Client: The target is a GNAT family protein from Yimella: MSLGVEETATGRLVGDVVLFWHSEKDRSGEVGYIFHPGVRGRGYAGEAVAALLDLGFGGLGLHRIVARINELNEASVRDVERLGFRREARTVESIWFKGGWATMLEYALLEREWAPRSQIPPVR

The starting binder is a nanobody, numbered sequentially: QVQLQESGGGLVQAGGSLRLSCAASGNIFSNDVMGWYRQAPGKEREFVAAITSGGIALYADSVKGRFTISRDNAKNTVYLQMNSLKPEDTAVYYCASINSNYWGQGTQVTVSS

In silico complex, binder last:
């Protein structure tokens, strides 16, 4: 599921976020995002990912959401750590990306680690 | 209990516009991520758009650039402005409080070719 991200005050598209299933059986998903280089608001990425976590945990019933981040992307690392993701792995040169081998940091978040922000449990 | 009530659906010709409204009752609205989903006959319900309290909107690729979500916290209301409508947009549209999993009853939108 790919979603465009808009700043409502200006109507400008500032990036994209993705939420996709790793395993329906395990209720496991992954988030990704790309923000336009000209956008200066680091808060947009964090707020958009937080909304996507609400969608994944609350709306889609996921148990676990992961993020895989190039270790050189310090802004994204700070964003997911600020949202409460736990680093679970460092995978050295695990992905070929844009003409080179990238080392990826693997982060995860569980529904129960996110759910304390909701005061109303989901109705089923 | 939270209640969500959609309005503004109807019949419109392709290329036309509609504005949906979703009135919320009984809850603190300003902290919720509010959104719209749709379900066409014989298809799974799909995400359309969401709006955060911090002024960020999320759009499915199929509606990006044509639909605009907005909120009026003073009226406890979420809007979906739908422009350049296509027959493929024909569905029942549902308002939702995404992080609390509350749903409205839906409003029918029919786009004729």
């Amino acid at each position: 599921m790919s979603l465009g991200v808009e700043e409502t005050a200006t109507g400008r598209l500032v990036g994209d976020v993705v939420l996709f299933w790793h395993s329906e059986k395990d209720r496991s998903g992954e988030v990704g995002y790309i923000f336009h280089p000209g956008v200066r608001g680091r808060g947009y990425a964090g707020e958009a990912v937080a909304a996507l976590l609400d969608l994944g945990f609350g709306g889609l019933g996921l148990h676990r959401i992961v993020a895989r981040i190039n270790e050189l992307n310090e802004a994204s690392v700070r964003d997911v750590e600020r949202l409460g993701f736990r680093r679970e792995a460092r995978t050295v040169e695990s992905i070929w990306f844009k003409g080179g081998w990238a080392t990826m940091l693997e982060y995860a978040l569980l529904e129960r680690e996110w759910a304390p922000r909701s005061q109303i449990p989901p109705v089923r | 209990q939270v209640q969500l009530q959609e309005s503004g659906g109807g019949l419109v010709q392709a290329g036309g516009s509609l504005r949906l409204s979703c009135a919320a009752s009984g809850n603190i609205f300003s902290n919720d991520v509010m959104g719209w989903y749709r379900q066409a006959p014989g298809k799974e319900r799909e995400f359309v758009a969401a709006i955060t309290s911090g002024g960020i909107a999320l759009y499915a690729d199929s509606v990006k650039g044509r639909f605009t979500i907005s909120r009026d916290n003073a009226k406890n209301t979420v809007y979906l402005q739908m422009n350049s409508l296509k027959p493929e947009d024909t569905a029942v549209y549902y308002c939702a409080s995404i992080n609390s999993n509350y749903w409205g009853q839906g409003t029918q939108v029919t786009v004729s070719s």

Consultant: Every structure and binding effect here is computed, not measured.

Client: Is the binder mutation A57L expected to enhance or reduce affinity?

Consultant: It is expected to reduce it greatly. A57, in CDR2, forms a backbone-to-backbone hydrogen bond with E6, on a strand of the target. Leucine leaves no reliable binding pose, perhaps because its bulk keeps the backbones apart. The starting design remains the current lead.

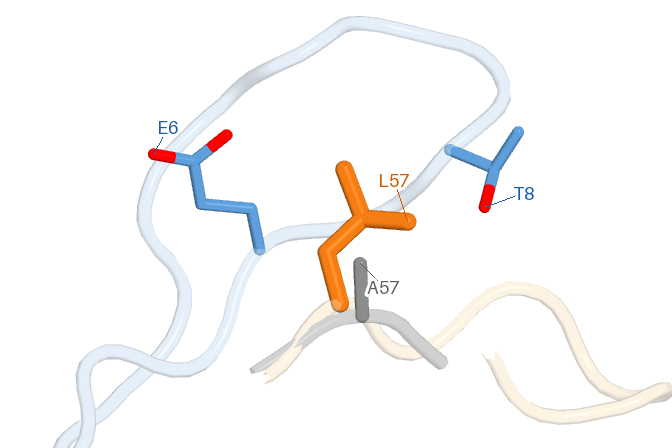
A57L near target E6 and T8, with the old side chain gray, the new one orange and target residues blue. Throughout, dashed lines are the polar contacts of just the one model drawn; the text counts only contacts that most of the models share.

Client: Does N101G bring about stronger binding than the current lead's?

Consultant: No, predicted binding weakens sharply. N101, in CDR3, only grazes target G58, yet with glycine the complex becomes uncertain. So light a contact hardly explains the loss; glycine may loosen the loop.

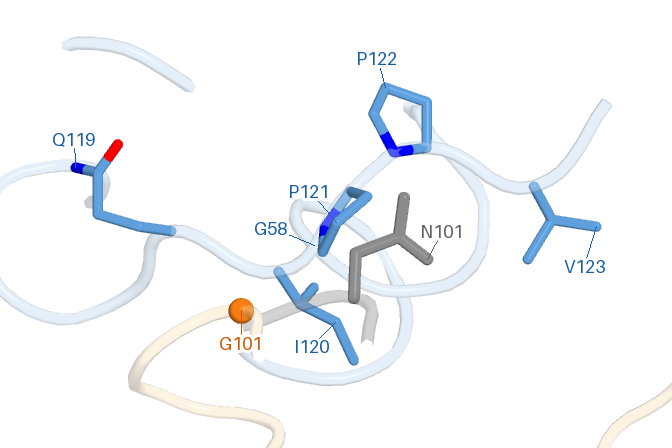
N101G with target G58 and Q119 through V123.

Client: Should the next step, G54R, be considered a downgrade from the current lead?

Consultant: Yes, a predicted downgrade. In CDR2, the G54 backbone hydrogen-bonds to E47, on a helix of the target. Arginine might seem suited to that acid, but no convincing pose emerges. The turn may need glycine's flexibility or small size.

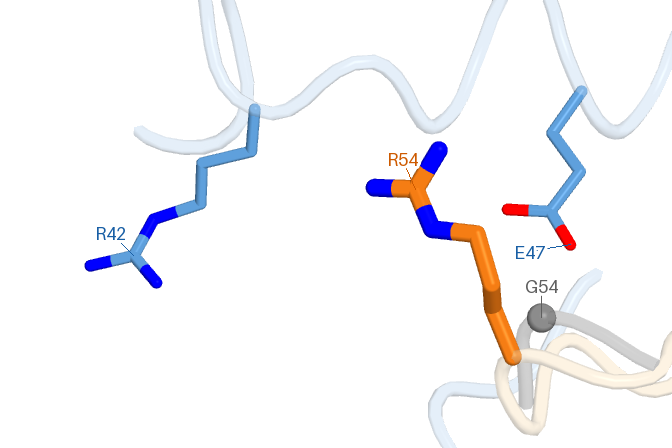
G54R with target R42 and E47.

Client: For T52V, which way does binding move, if at all?

Consultant: Essentially neither way, as modelled. CDR2's T52 hydrogen-bonds to target E47. Valine lacks the hydroxyl and rests against target A51 instead. Binder G54 also loses its bond to E47 and binder F47 loses target M1, while binder I56 gains contact with target V5. The new nonpolar packing may offset the losses. The lead keeps threonine.

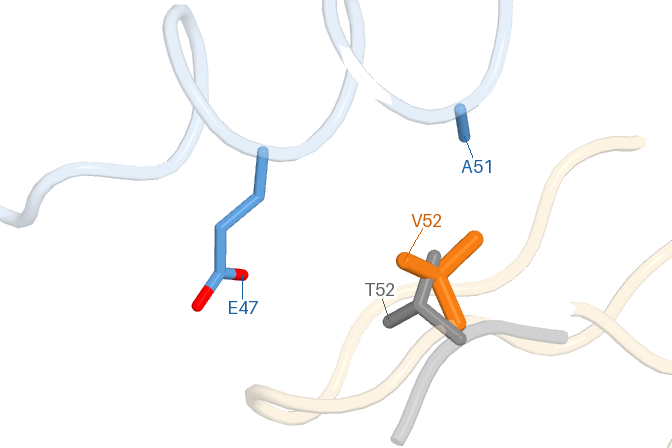
T52V with target E47 and A51.

Client: True or false: I28N strengthens binding.

Consultant: True, predicted binding improves, and this becomes the current lead. Neither residue at this CDR1 position touches the target steadily. Elsewhere, binder I56 and I98 gain contact with target V5 and D54 respectively, while binder F47 loses target M1. The benefit may be indirect.

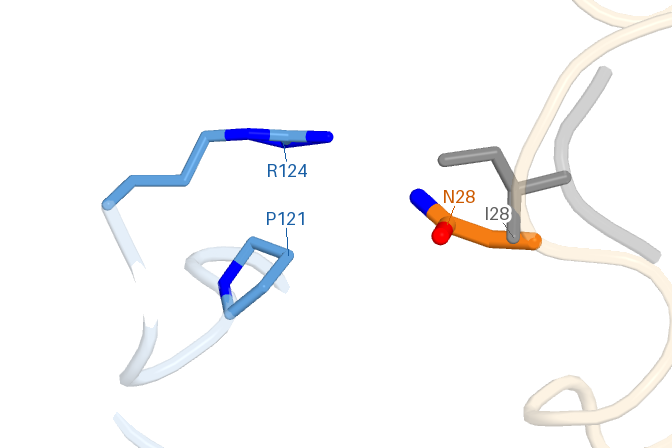
I28N with target P121 and R124.

Client: Would T52R bind any differently from this new lead?

Consultant: Essentially no differently, by prediction. Arginine exchanges threonine's contacts with target E47 for packing against target A51 and a salt bridge to target D54. Meanwhile, binder D61 comes close to the like-charged target D16. The trade appears even, and the mutation is not carried forward.

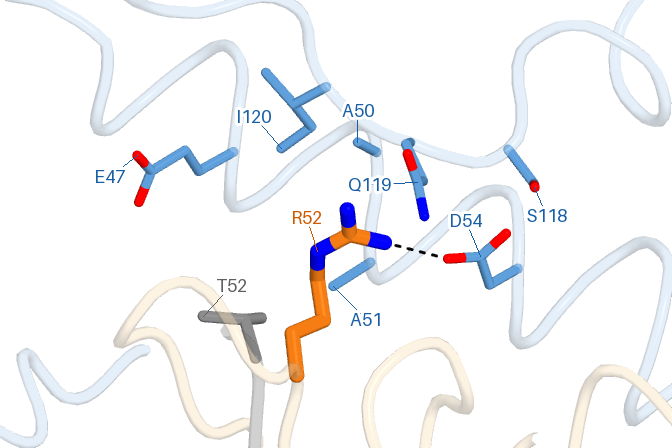
T52R with target residues including E47, A51 and D54.

Client: Is A57T expected to raise or lower affinity?

Consultant: It is expected to lower it greatly. Alanine's backbone pairing with target E6 gives way to an uncertain pose. Threonine is fairly small, but branches right beside the backbone, where room may be scarce.

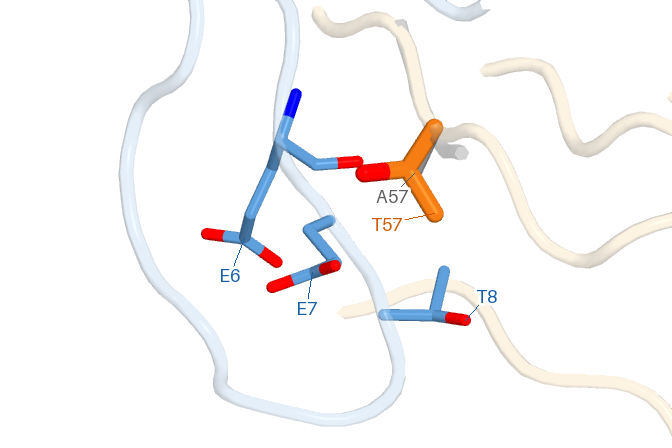
A57T laid onto the earlier design's pose, with target E6, E7 and T8.

Client: Does I56G give stronger binding than the current lead's?

Consultant: No, computed binding is much weaker. I56, in CDR2, nestles among target V5, Y44, E47 and A48. Glycine has no side chain to fill that space, which probably explains why no dependable complex emerges.

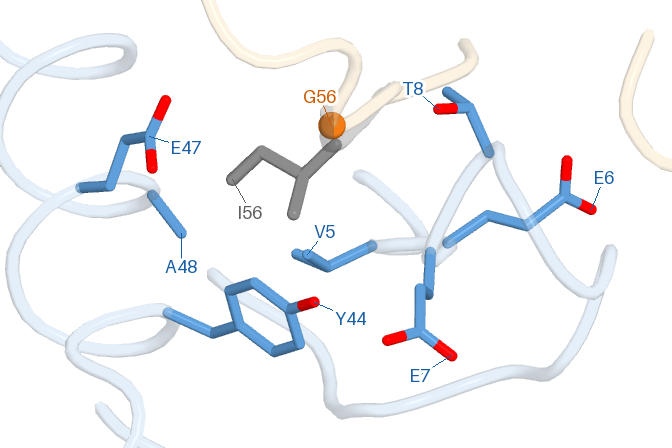
I56G laid onto the earlier design's pose, with target residues including V5, Y44, E47 and A48.

Client: Would N28W count as a downgrade from the current lead?

Consultant: Yes, a large predicted downgrade. N28 has no lasting target contact, yet tryptophan leaves the binder's placement in doubt. The contacts do not explain this; a bulky ring might disturb CDR1.

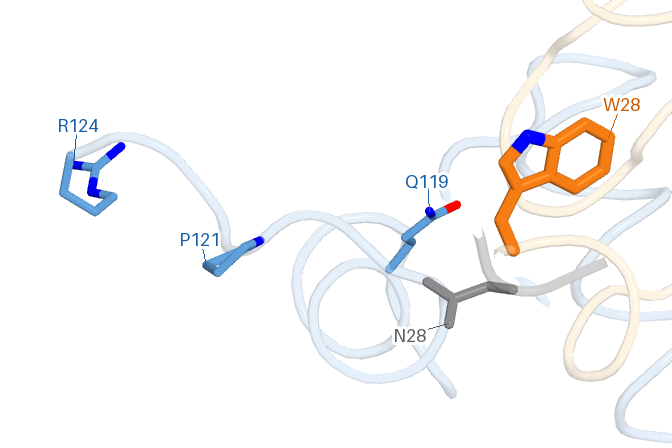
N28W with target Q119, P121 and R124.

Client: In which direction, if any, does A57R shift binding?

Consultant: Steeply downward, as modelled. Alanine's backbone pairs with target E6, whereas arginine yields no trustworthy pose. Its size seems to outweigh any attraction to that glutamate.

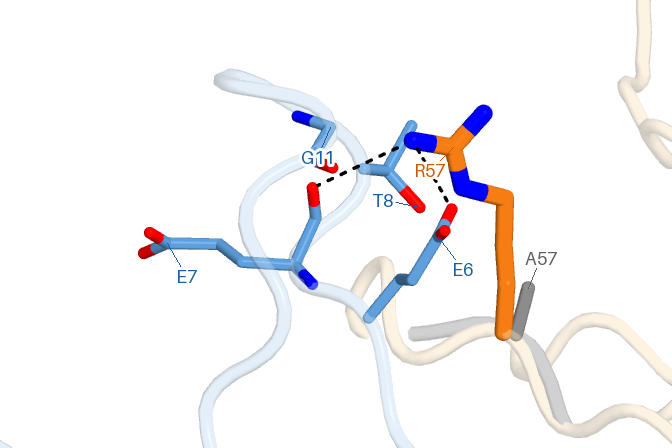
A57R with target E6, E7, T8 and G11.

Client: True or false: G55N strengthens binding.

Consultant: False; predicted binding gets weaker. Asparagine preserves this CDR2 glycine's backbone hydrogen bonds to target T8, but neighbouring binder I56 loses its hold on target V5 and A48. That lost packing may be the cost.

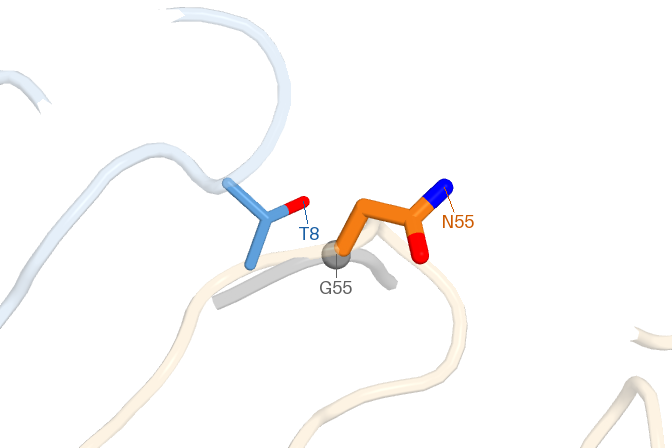
G55N with target T8.

Client: Would I56L bind any differently from the current lead?

Consultant: Yes, far more strongly by prediction, so the lead adopts it. Like isoleucine, leucine touches target V5, Y44, E47 and A48, while binder L58 loses target V5. The contacts alone do not explain the gain; branching farther from the backbone may fit better.

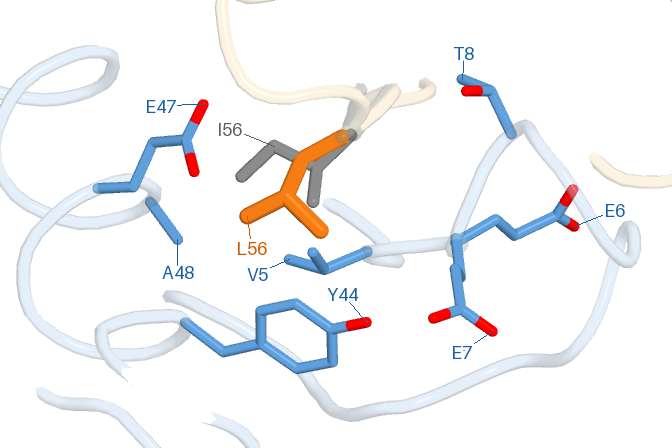
I56L with target residues including V5, Y44, E47 and A48.

Client: Is the next step, S100K, expected to enhance or reduce affinity?

Consultant: It is expected to do neither. Both serine and lysine lack steady target contact at this CDR3 position, so the added charge presumably finds no partner. Serine stays.

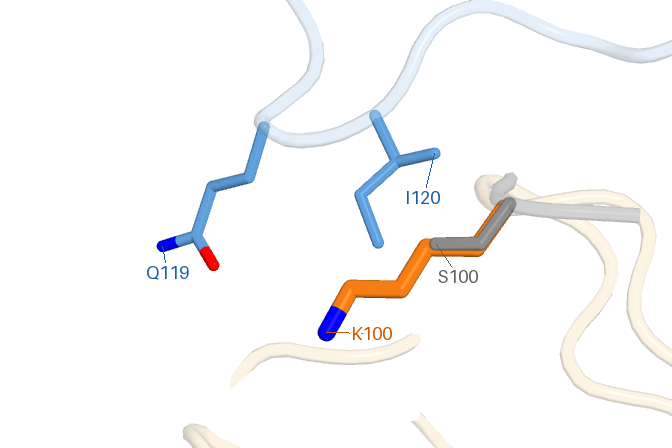
S100K with target Q119 and I120.

Client: Does I98V produce stronger binding?

Consultant: No, computed binding roughly matches the current lead's. Both residues at this CDR3 position lie against target D54 and L55, so isoleucine's extra carbon seems dispensable. The lead is unchanged.

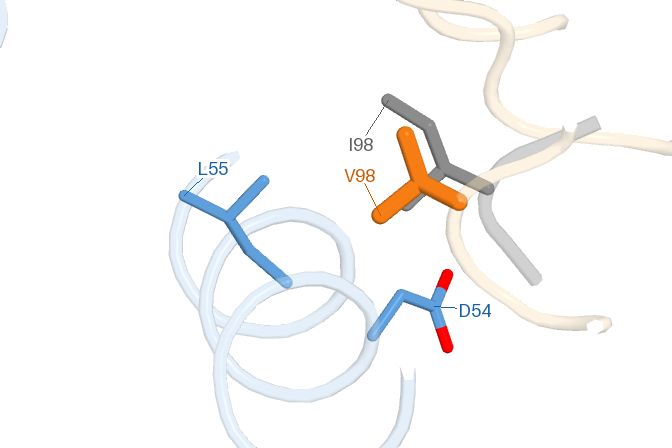
I98V with target D54 and L55.

Client: Should A57Y be regarded as a downgrade?

Consultant: Yes, a severe predicted one. The pose that pairs A57 with target E6 again becomes unreliable. Aliphatic, polar, charged and aromatic replacements all fare badly, which points to size as the shared problem.

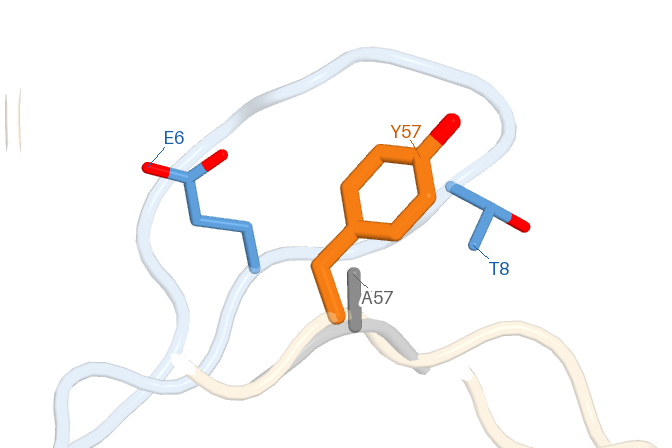
A57Y with target E6 and T8.

Client: Which way, if any, does binding go with I98Y?

Consultant: Downward: modelled binding deteriorates greatly. Tyrosine still touches target D54 but loses target L55. Isoleucine and valine both keep that hydrophobic contact, suggesting the site suits a compact aliphatic group.

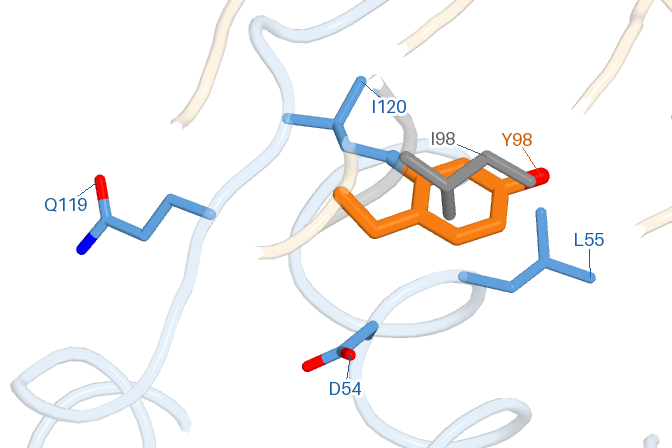
I98Y with target D54, L55, Q119 and I120.

Client: True or false: L56A strengthens binding.

Consultant: False; predicted binding is far weaker, with no well-defined pose. Alanine's methyl probably cannot span target V5, Y44, E47 and A48 as leucine does, echoing the glycine step here.

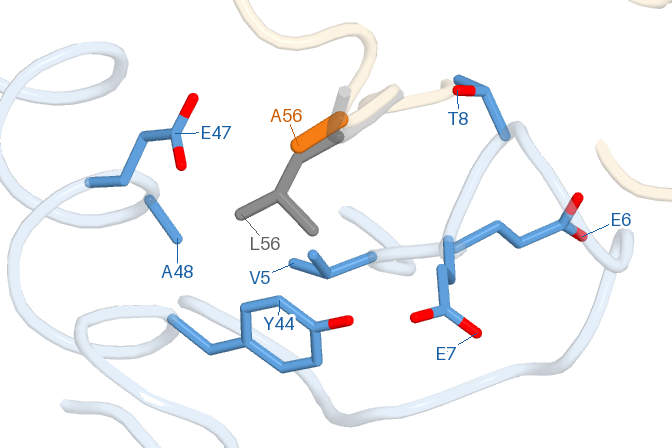
L56A laid onto the earlier design's pose, with target residues including V5, Y44, E47 and A48.

Client: Would G55D bind any differently from the current lead?

Consultant: Yes, more strongly as computed, and it is kept. The bonds to target T8 persist, the backbones of binder D55 and L56 gain hydrogen bonds to target E47, and binder F47 regains target M1. These gains, absent with asparagine, may outweigh repulsion between D55 and E47.

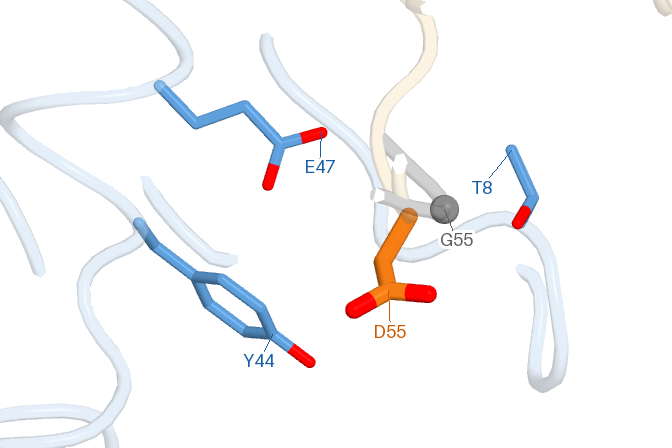
G55D with target T8, Y44 and E47.

Client: Which design is best overall?

Consultant: The one combining I28N, G55D and I56L, predicted to bind far better than the start, with a confidently modelled interface: QVQLQESGGGLVQAGGSLRLSCAASGNNFSNDVMGWYRQAPGKEREFVAAITSGDLALYADSVKGRFTISRDNAKNTVYLQMNSLKPEDTAVYYCASINSNYWGQGTQVTVSS

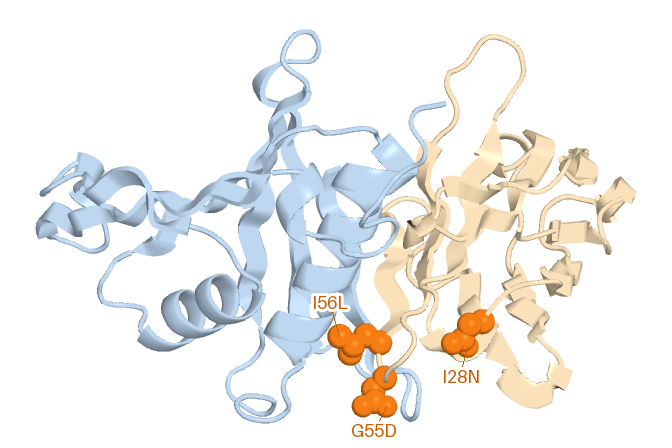
The whole final complex, target pale blue and binder pale orange, with side chains changed from the start as orange spheres.

Client: What does this target want from a binder?

Consultant: The predictions favor a CDR2 running along the target's strand, with binder D55, A57 and Y59 pairing backbones with target T8, E6 and G4. They prefer aspartate at 55, alanine at 57, and leucine at 56, filling the space between strand and helix. Isoleucine or valine suits position 98, against target L55. Framework Y37 and F47 also meet that leucine, and binder K64 forms a salt bridge with target D16, though no step tests them.

Binder positions 52 and 100 tolerate the replacements tried, and 28 favors asparagine for unclear reasons. The predictions argue against enlarging 57, shrinking 56, or placing tryptophan at 28, arginine at 54, asparagine at 55, tyrosine at 98 or glycine at 101.